A tryptophan on a β-strand, flanked by leucine and isoleucine side chains and by helices bearing polar residues, distinguishes this site on an EthD family reductase from Actinomycetota. The binder is a nanobody, and both chains are numbered sequentially, not by an antibody convention. All structures and effects on binding described here come from computation, and none from experiment.

Target: MSKEPQTFAKWVVIWNLPPDTDVEAWEEWYWGHHVPLAIKMPGQVKYTVSKVEHVMYGAGYYRIAEQFFPDMDTLLASINSPEGKAVADDAGEFVVDLQLLASVETDVALDN

Starting nanobody: EVQLVESGGGLVQAGGSLRLSCVASGIEVENRLMAWYRQPPGNERDWVATIWGSLKIYADSVKGRFTVSRDNAKNTLYLQMNSLEPEDTATYYCWDFSSNIWGQGTLVTVSS

Modelled complex:
């Protein structure tokens, strides 16, 4: 039985909407067009998107997207793929304050 | 192996323009997440601009003055710098995210 913590490489994308954005139309585009492109990025083992409901302190963001890969090499290959390019192209002018992060995620055991 | 060679630096008067080039070998610049950084004399390396597909993002200090682009046929990344200020004086480096390879840099000096 392995006790090794499970680790992933994680691509994190954080953004705001441009000023005067029609939020309902943006969400329709996001779920109808953008997310289907992001699903096609190769090698991901999990994909989550979140909507920021409250900004408790500091600069706020609108949404966070997280894509999980078995390792950093797989993550790097995915963002360099034609599918990764398509996602980046599609984002274009629809987002502002964009943050792009590649990180290593480690599960931390909880006391239960 | 991956090599990045910057060129186009030099002495320019404030208000002037300059275009930097970064010729890549060992990779094809198409689709790749690549960036420009700069290191002012006696300071740390600062991020300037990132390109991924057609997505382009800029540091606040250079927005509206600098443009990152690429020419896939020449396997070259560009940084067009307009309205240059003395504070833009630095060694400029090209960087490839996936390989974590840096060029040797090209010096830009902006005189008043």
């Amino acid at each position: 039985m392995s006790k090794e913590p499970q680790t992933f490489a994680k691509w994190v994308v954080i953004w705001n909407l441009p000023p005067d954005t029609d939020v309902e139309a943006w969400e329709e585009w996001y779920w109808g067009h953008h997310v289907p492109l992001a699903i096609k990025m190769p090698g991901q083992v999990k994909y989550t998107v979140s909507k920021v409901e409250h900004v408790m302190y500091g600069a706020g963001y609108y949404r966070i997207a997280e894509q999980f890969f078995p390792d950093m090499d797989t993550l790097l290959a995915s963002i360099n793929s034609p599918e990764g390019k398509a996602v980046a192209d599609d984002a274009g002018e629809f987002v502002v304050d964009l943050q792009l992060l590649a990180s290593v995620e480690t599960d931390v055991a909880l006391d239960n | 192996e991956v090599q990045l060679v910057e060129s186009g630096g030099g002495l320019v008067q404030a208000g002037g323009s300059l275009r930097l080039s970064c010729v890549a070998s060992g990779i094809e610049v198409e689709n790749r997440l690549m960036a420009w950084y700069r290191q002012p004399p006696g300071n740390e390396r600062d991020w300037v601009a990132t390109i991924w597909g057609s997505l382009k993002i800029y540091a606040d200090s250079v927005k509206g003055r600098f443009t990152v682009s690429r020419d896939n046929a020449k396997n070259t990344l560009y940084l067009q710098m307009n309205s240059l200020e003395p504070e833009d004086t630095a060694t400029y480096y090209c960087w490839d995210f996936s390989s974590n390879i840096w060029g040797q840099g090209t010096l830009v000096t902006v005189s008043s």

Each mutant is built on the reference, the best design so far, and compared with it.

The first mutant has glycine in place of Leu55, a CDR2 residue lying against the target's Ala88 and Leu98. The mutation is predicted to be highly deleterious, and no reliable bound structure emerges. Removing the side chain probably leaves this nonpolar patch uncovered, and may also loosen the loop.

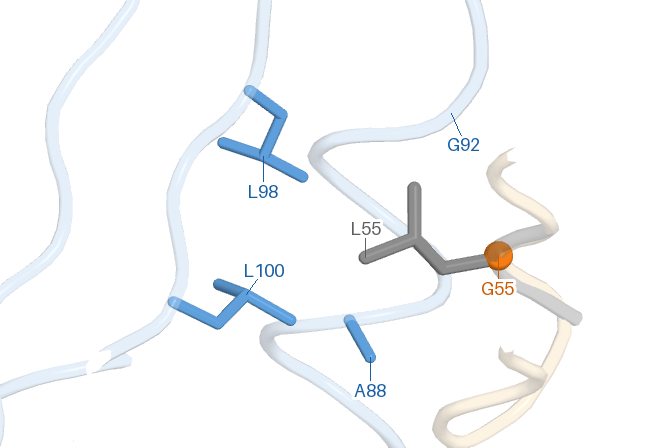
Glycine in place of Leu55, overlaid on the reference pose near Ala88 and Leu98, with the old side chain gray, the new residue orange and target residues blue. In every panel, a dashed line is a polar contact in that particular model; the text follows the consensus of the predictions, so the two can differ.

In CDR1, Arg32 rests on the target's Asn80. With leucine in its place, predicted binding is essentially unchanged, and arginine stays. Leucine meets the same asparagine, suggesting that the positive charge contributes little.

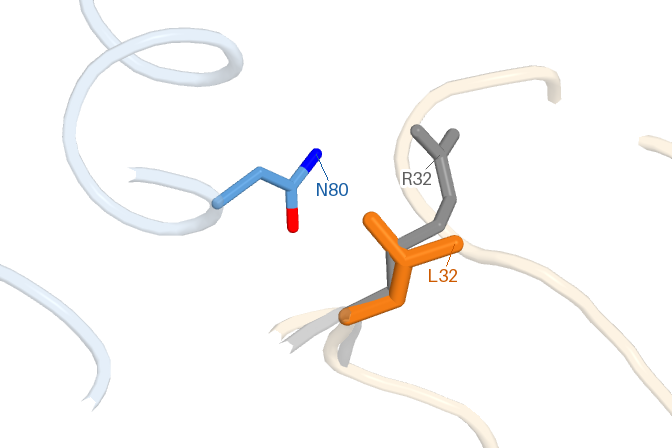
Leucine in place of Arg32, beside the target's Asn80.

Ser98 of CDR3 touches the target's Leu76 and hydrogen-bonds to Asn80. Isoleucine in place of this serine is predicted to be damaging. The pose is uncertain, so the cause is too, though a β-branched side chain with no hydroxyl may suit this partly polar spot poorly.

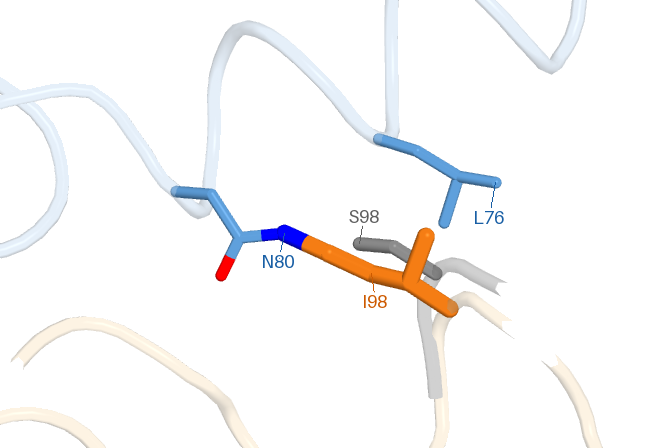
Isoleucine in place of Ser98, with the target's Leu76 and Asn80.

Aspartate in place of Leu55 puts a charge where the binder covers the target's Ala88 and Leu98. The modelled interaction gets much weaker, with no dependable pose. A carboxylate is costly to bury against hydrocarbon, and the target's nearby Asp89 may repel it.

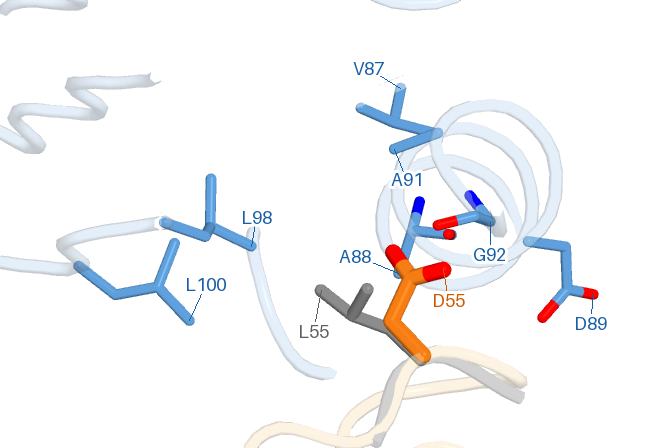
Aspartate in place of Leu55, overlaid on the reference pose near the target's Ala88, Asp89 and Leu98.

The next mutant carries tyrosine in place of Arg32, the neighbor of the target's Asn80. Predicted binding is improved, and this becomes the reference. Tyrosine also lies on Asn80, perhaps offering its amide a broad, flat surface. Elsewhere, the binder's Glu30 takes over from Asn31 against the target's Lys85, and its Phe97 leaves Ile79.

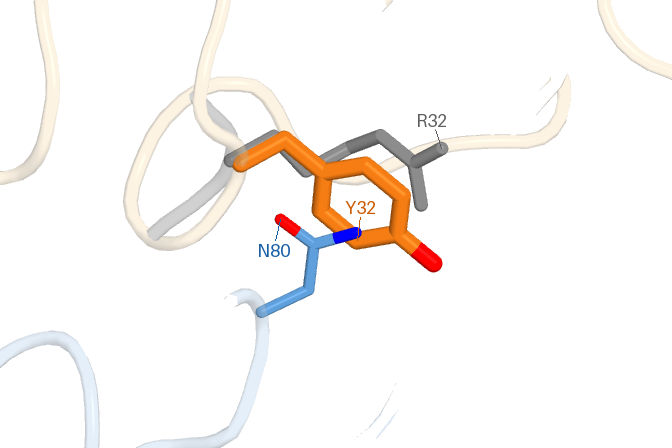
Tyrosine in place of Arg32, next to the target's Asn80.

Asparagine in place of the new Tyr32 sets a small amide opposite the target's Asn80. This is predicted to be deleterious. The contact survives, and the binder's Phe97 gains Leu75 and Ile79, but these apparently do not make up for the ring.

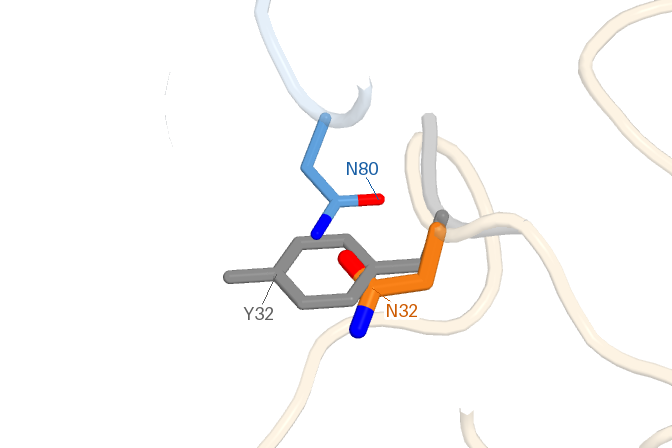
Asparagine in place of Tyr32, facing the target's Asn80.

The same asparagine in place of Tyr32 is then combined with tyrosine in place of Trp52. This CDR2 tryptophan touches the target's Trp11, Ile79, Gly84, Ala88 and Leu100, and hydrogen-bonds to the backbone of Ile79. Predicted binding is sharply reduced, and the complex cannot be modelled with confidence. Since the asparagine alone costs less, tyrosine seems a poor substitute for the larger indole.

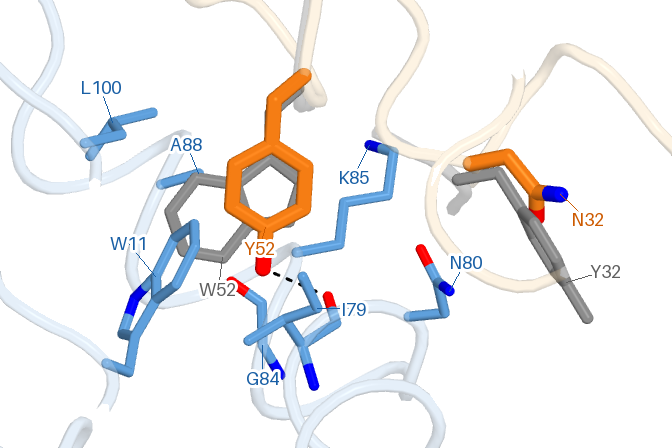
Tyrosine in place of Trp52 and asparagine in place of Tyr32, with the target's Trp11, Ile79, Asn80 and Ala88.

Valine in place of Trp52 alters that same position among the target's Trp11, Ile79 and Ala88, this time alone. The mutation is predicted to be severely damaging and yields no trustworthy pose. Valine is presumably too short to span the pocket, and its side chain cannot donate a hydrogen bond.

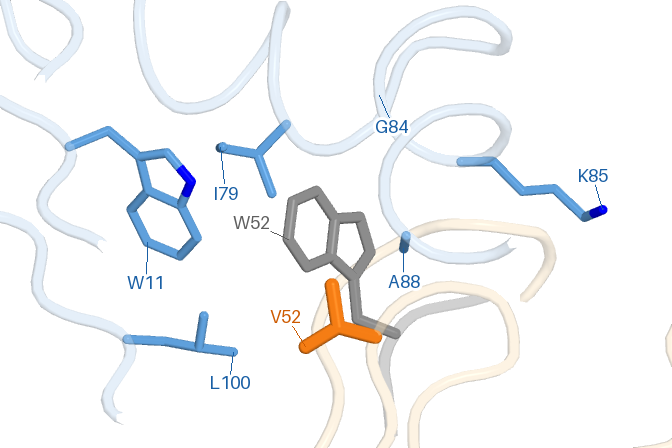
Valine in place of Trp52, overlaid on the reference pose amid the target's Trp11, Ile79, Ala88 and Leu100.

Asn31 of CDR1 now only grazes the target's Ile79 to Pro82 and Lys85. With isoleucine in its place, the modelled interaction gets stronger, and the mutant becomes the reference. Isoleucine settles against Asn80, Ser81 and Lys85. Even polar residues offer carbon surface, as in the stem of lysine, and a nonpolar side chain probably covers it better.

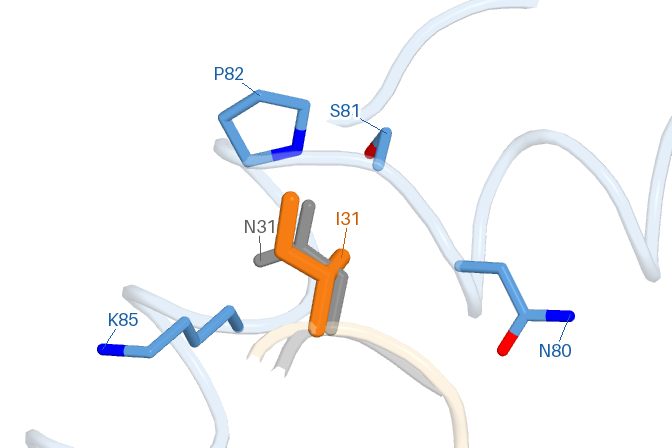
Isoleucine in place of Asn31, alongside the target's Asn80, Ser81, Pro82 and Lys85.

Serine in place of Tyr32 shortens the side chain that meets the target's Asn80. Predicted binding is reduced. Serine hardly reaches the asparagine, and the binder's Ile31 loses Asn80 and Ser81, although Phe97 picks up Leu75 and Ile79. The tyrosine may therefore help seat its neighbor.

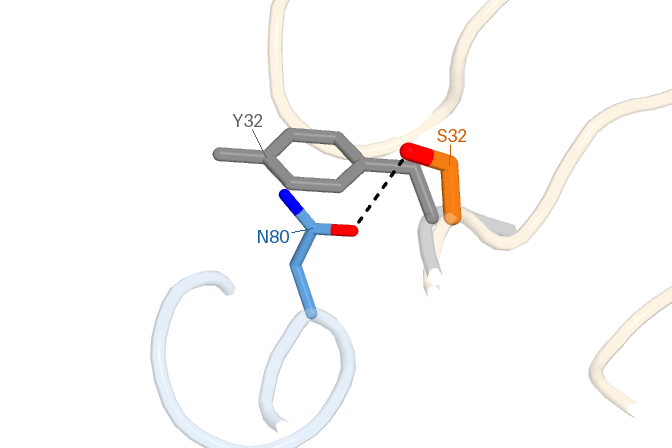
Serine in place of Tyr32, near the target's Asn80.

Another mutant pairs leucine in place of Met34, a CDR1 residue with no persistent target contact, with tyrosine in place of Phe97, which lies in CDR3 against the target's Trp11, Leu76 and Ala102. The pair is predicted to be highly advantageous, and both mutations enter the reference. Leu34 stays off the target, and Tyr97 merely brushes Leu76. The binder's Ile31 trades Asn80 for Pro82, while its Ser54 keeps only a backbone hydrogen bond to Asp89. These contacts do not explain the gain, and neither mutation can be credited separately.

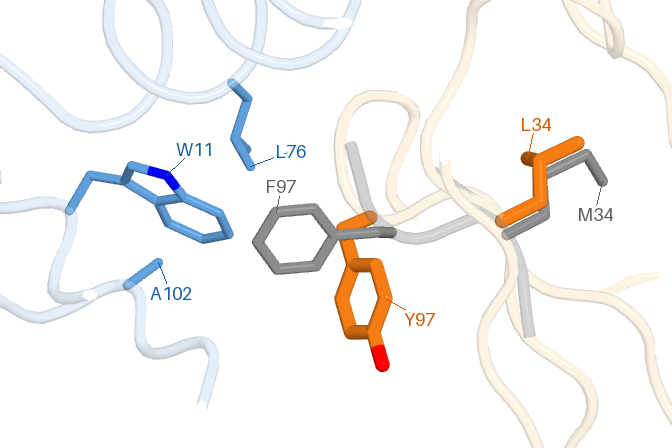
Tyrosine in place of Phe97 and leucine in place of Met34, with the target's Trp11, Leu76 and Ala102.

Arginine in place of Ser98, which by now touches just the target's Leu76, is predicted to be neutral, so serine is retained. Arginine forms a salt bridge with Asp73 and lies along Leu76 and Ala77. The cost of desolvating and ordering a long, charged side chain may cancel what those contacts provide.

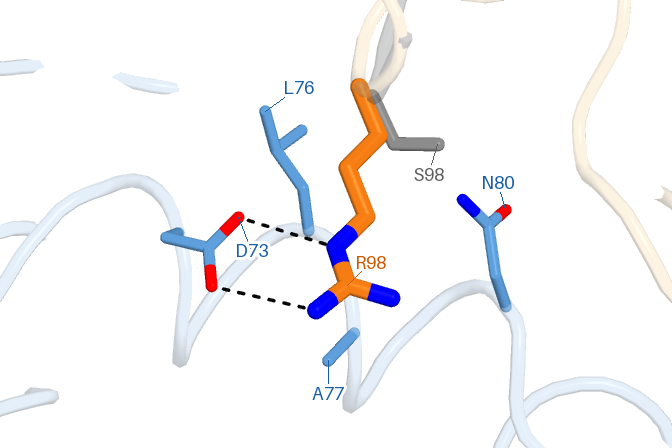
Arginine in place of Ser98, with the target's Asp73, Leu76 and Ala77.

With leucine in place of Tyr32, an aliphatic group replaces the ring on the target's Asn80. The modelled interaction gets far weaker. Leucine keeps that contact and the binder's Leu55 gains Ala91, but Ile31 slips off Pro82. Leucine earlier matched arginine, yet falls well short of tyrosine, so ring shape seems to matter more than hydrophobicity.

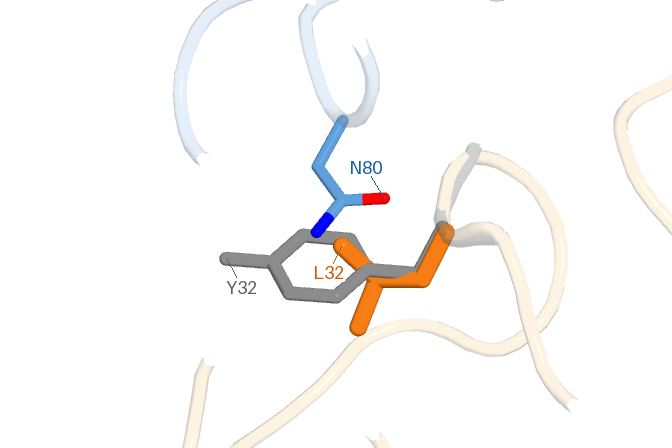
Leucine in place of Tyr32, against the target's Asn80.

Next come aspartate in place of Glu30, which touches the target's Lys85, and methionine in place of Tyr97, which skims Leu76. Together they are predicted to be deleterious. Asp30 still meets Lys85, and Met97 contacts Leu76 and Ile79. However, the binder's Leu33 loses Trp11, Ser98 loses Leu76, and Ile31 moves from Pro82 to Asn80. Either mutation could be disturbing the surrounding fit.

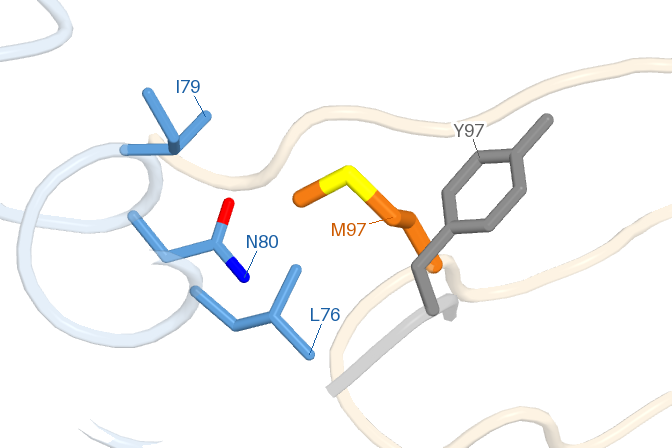
Methionine in place of Tyr97, near the target's Leu76, Ile79 and Asn80.

Arginine in place of Tyr32, over the target's Asn80, is combined with valine in place of Leu55, which now covers Ala88, Gly92 and Leu98. Predicted binding is greatly reduced. Arginine keeps Asn80, but valine misses Gly92, while the binder's Ile31 loses Pro82 and Leu33 loses Ile79. Arginine has already ranked below tyrosine, so the shorter valine's share of the loss is unclear.

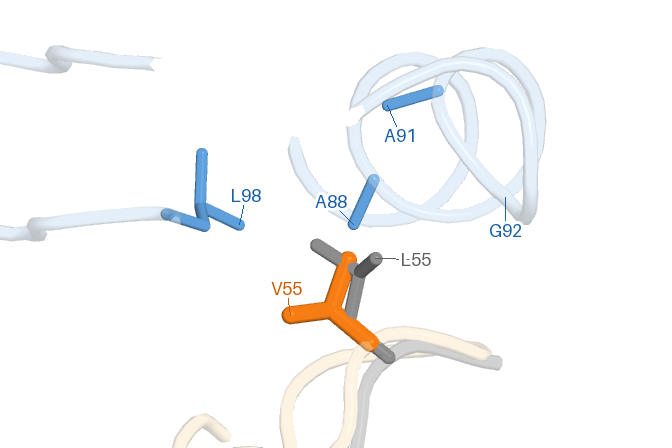
Valine in place of Leu55, by the target's Ala88, Gly92 and Leu98.

Within CDR2, leucine in place of Trp52, the residue wedged between the target's Trp11 and helix, accompanies arginine in place of Ser54, whose backbone bonds to Asp89. The combination is predicted to be very damaging. Arg54 adds contacts with Asp89, but Leu52 retains only Ile79 and Ala88, without the hydrogen bond, and the binder's Leu33 loses Trp11. Loss of the indole is the likelier cause, given the valine result, though arginine is not tested alone.

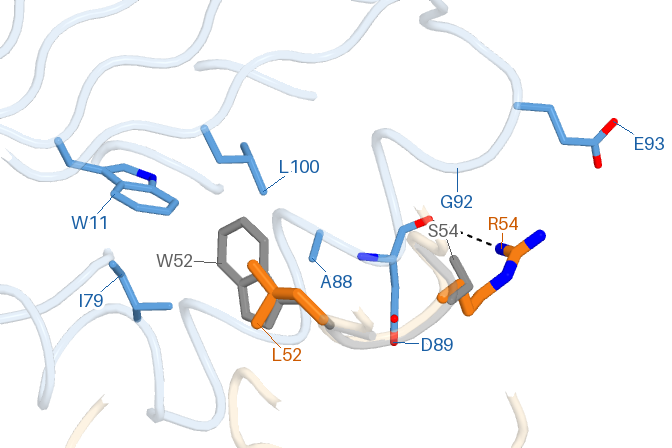
Leucine in place of Trp52 and arginine in place of Ser54, with the target's Trp11, Ile79, Ala88 and Asp89.

The best design overall carries Ile31, Tyr32, Leu34 and Tyr97. Its predicted binding is much improved over the start, and its interface is modelled with confidence.

Final nanobody: EVQLVESGGGLVQAGGSLRLSCVASGIEVEIYLLAWYRQPPGNERDWVATIWGSLKIYADSVKGRFTVSRDNAKNTLYLQMNSLEPEDTATYYCWDYSSNIWGQGTLVTVSS

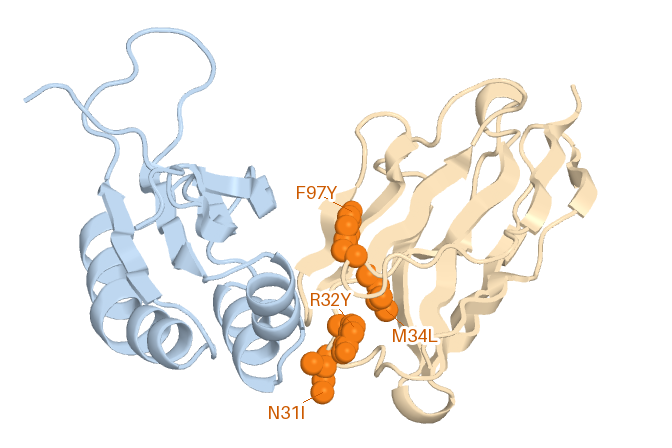
The final complex, with the target pale blue, the nanobody pale orange and the side chains that differ from the start as orange spheres.

For this target, the predictions favor a nonpolar center with a closely fitted rim. The binder's Trp52 fills the space beside the target's Trp11 and bonds to the Ile79 backbone, with Leu33 alongside. Leu55 covers the target's Ala88, Gly92 and Leu98, and Ile57 adjoins Leu98 and Leu100. At the rim, the predictions favor tyrosine at binder position 32 over Asn80, isoleucine at 31 against Ser81, Pro82 and Lys85, and Leu34 with Tyr97 as a pair. Glu30 rests on the target's Lys85, the Ser54 backbone bonds to Asp89, and serine suffices at 98, where a salt bridge brings no predicted gain. They argue against smaller residues at 52, glycine or aspartate at 55, isoleucine at 98, and giving up the ring at 32.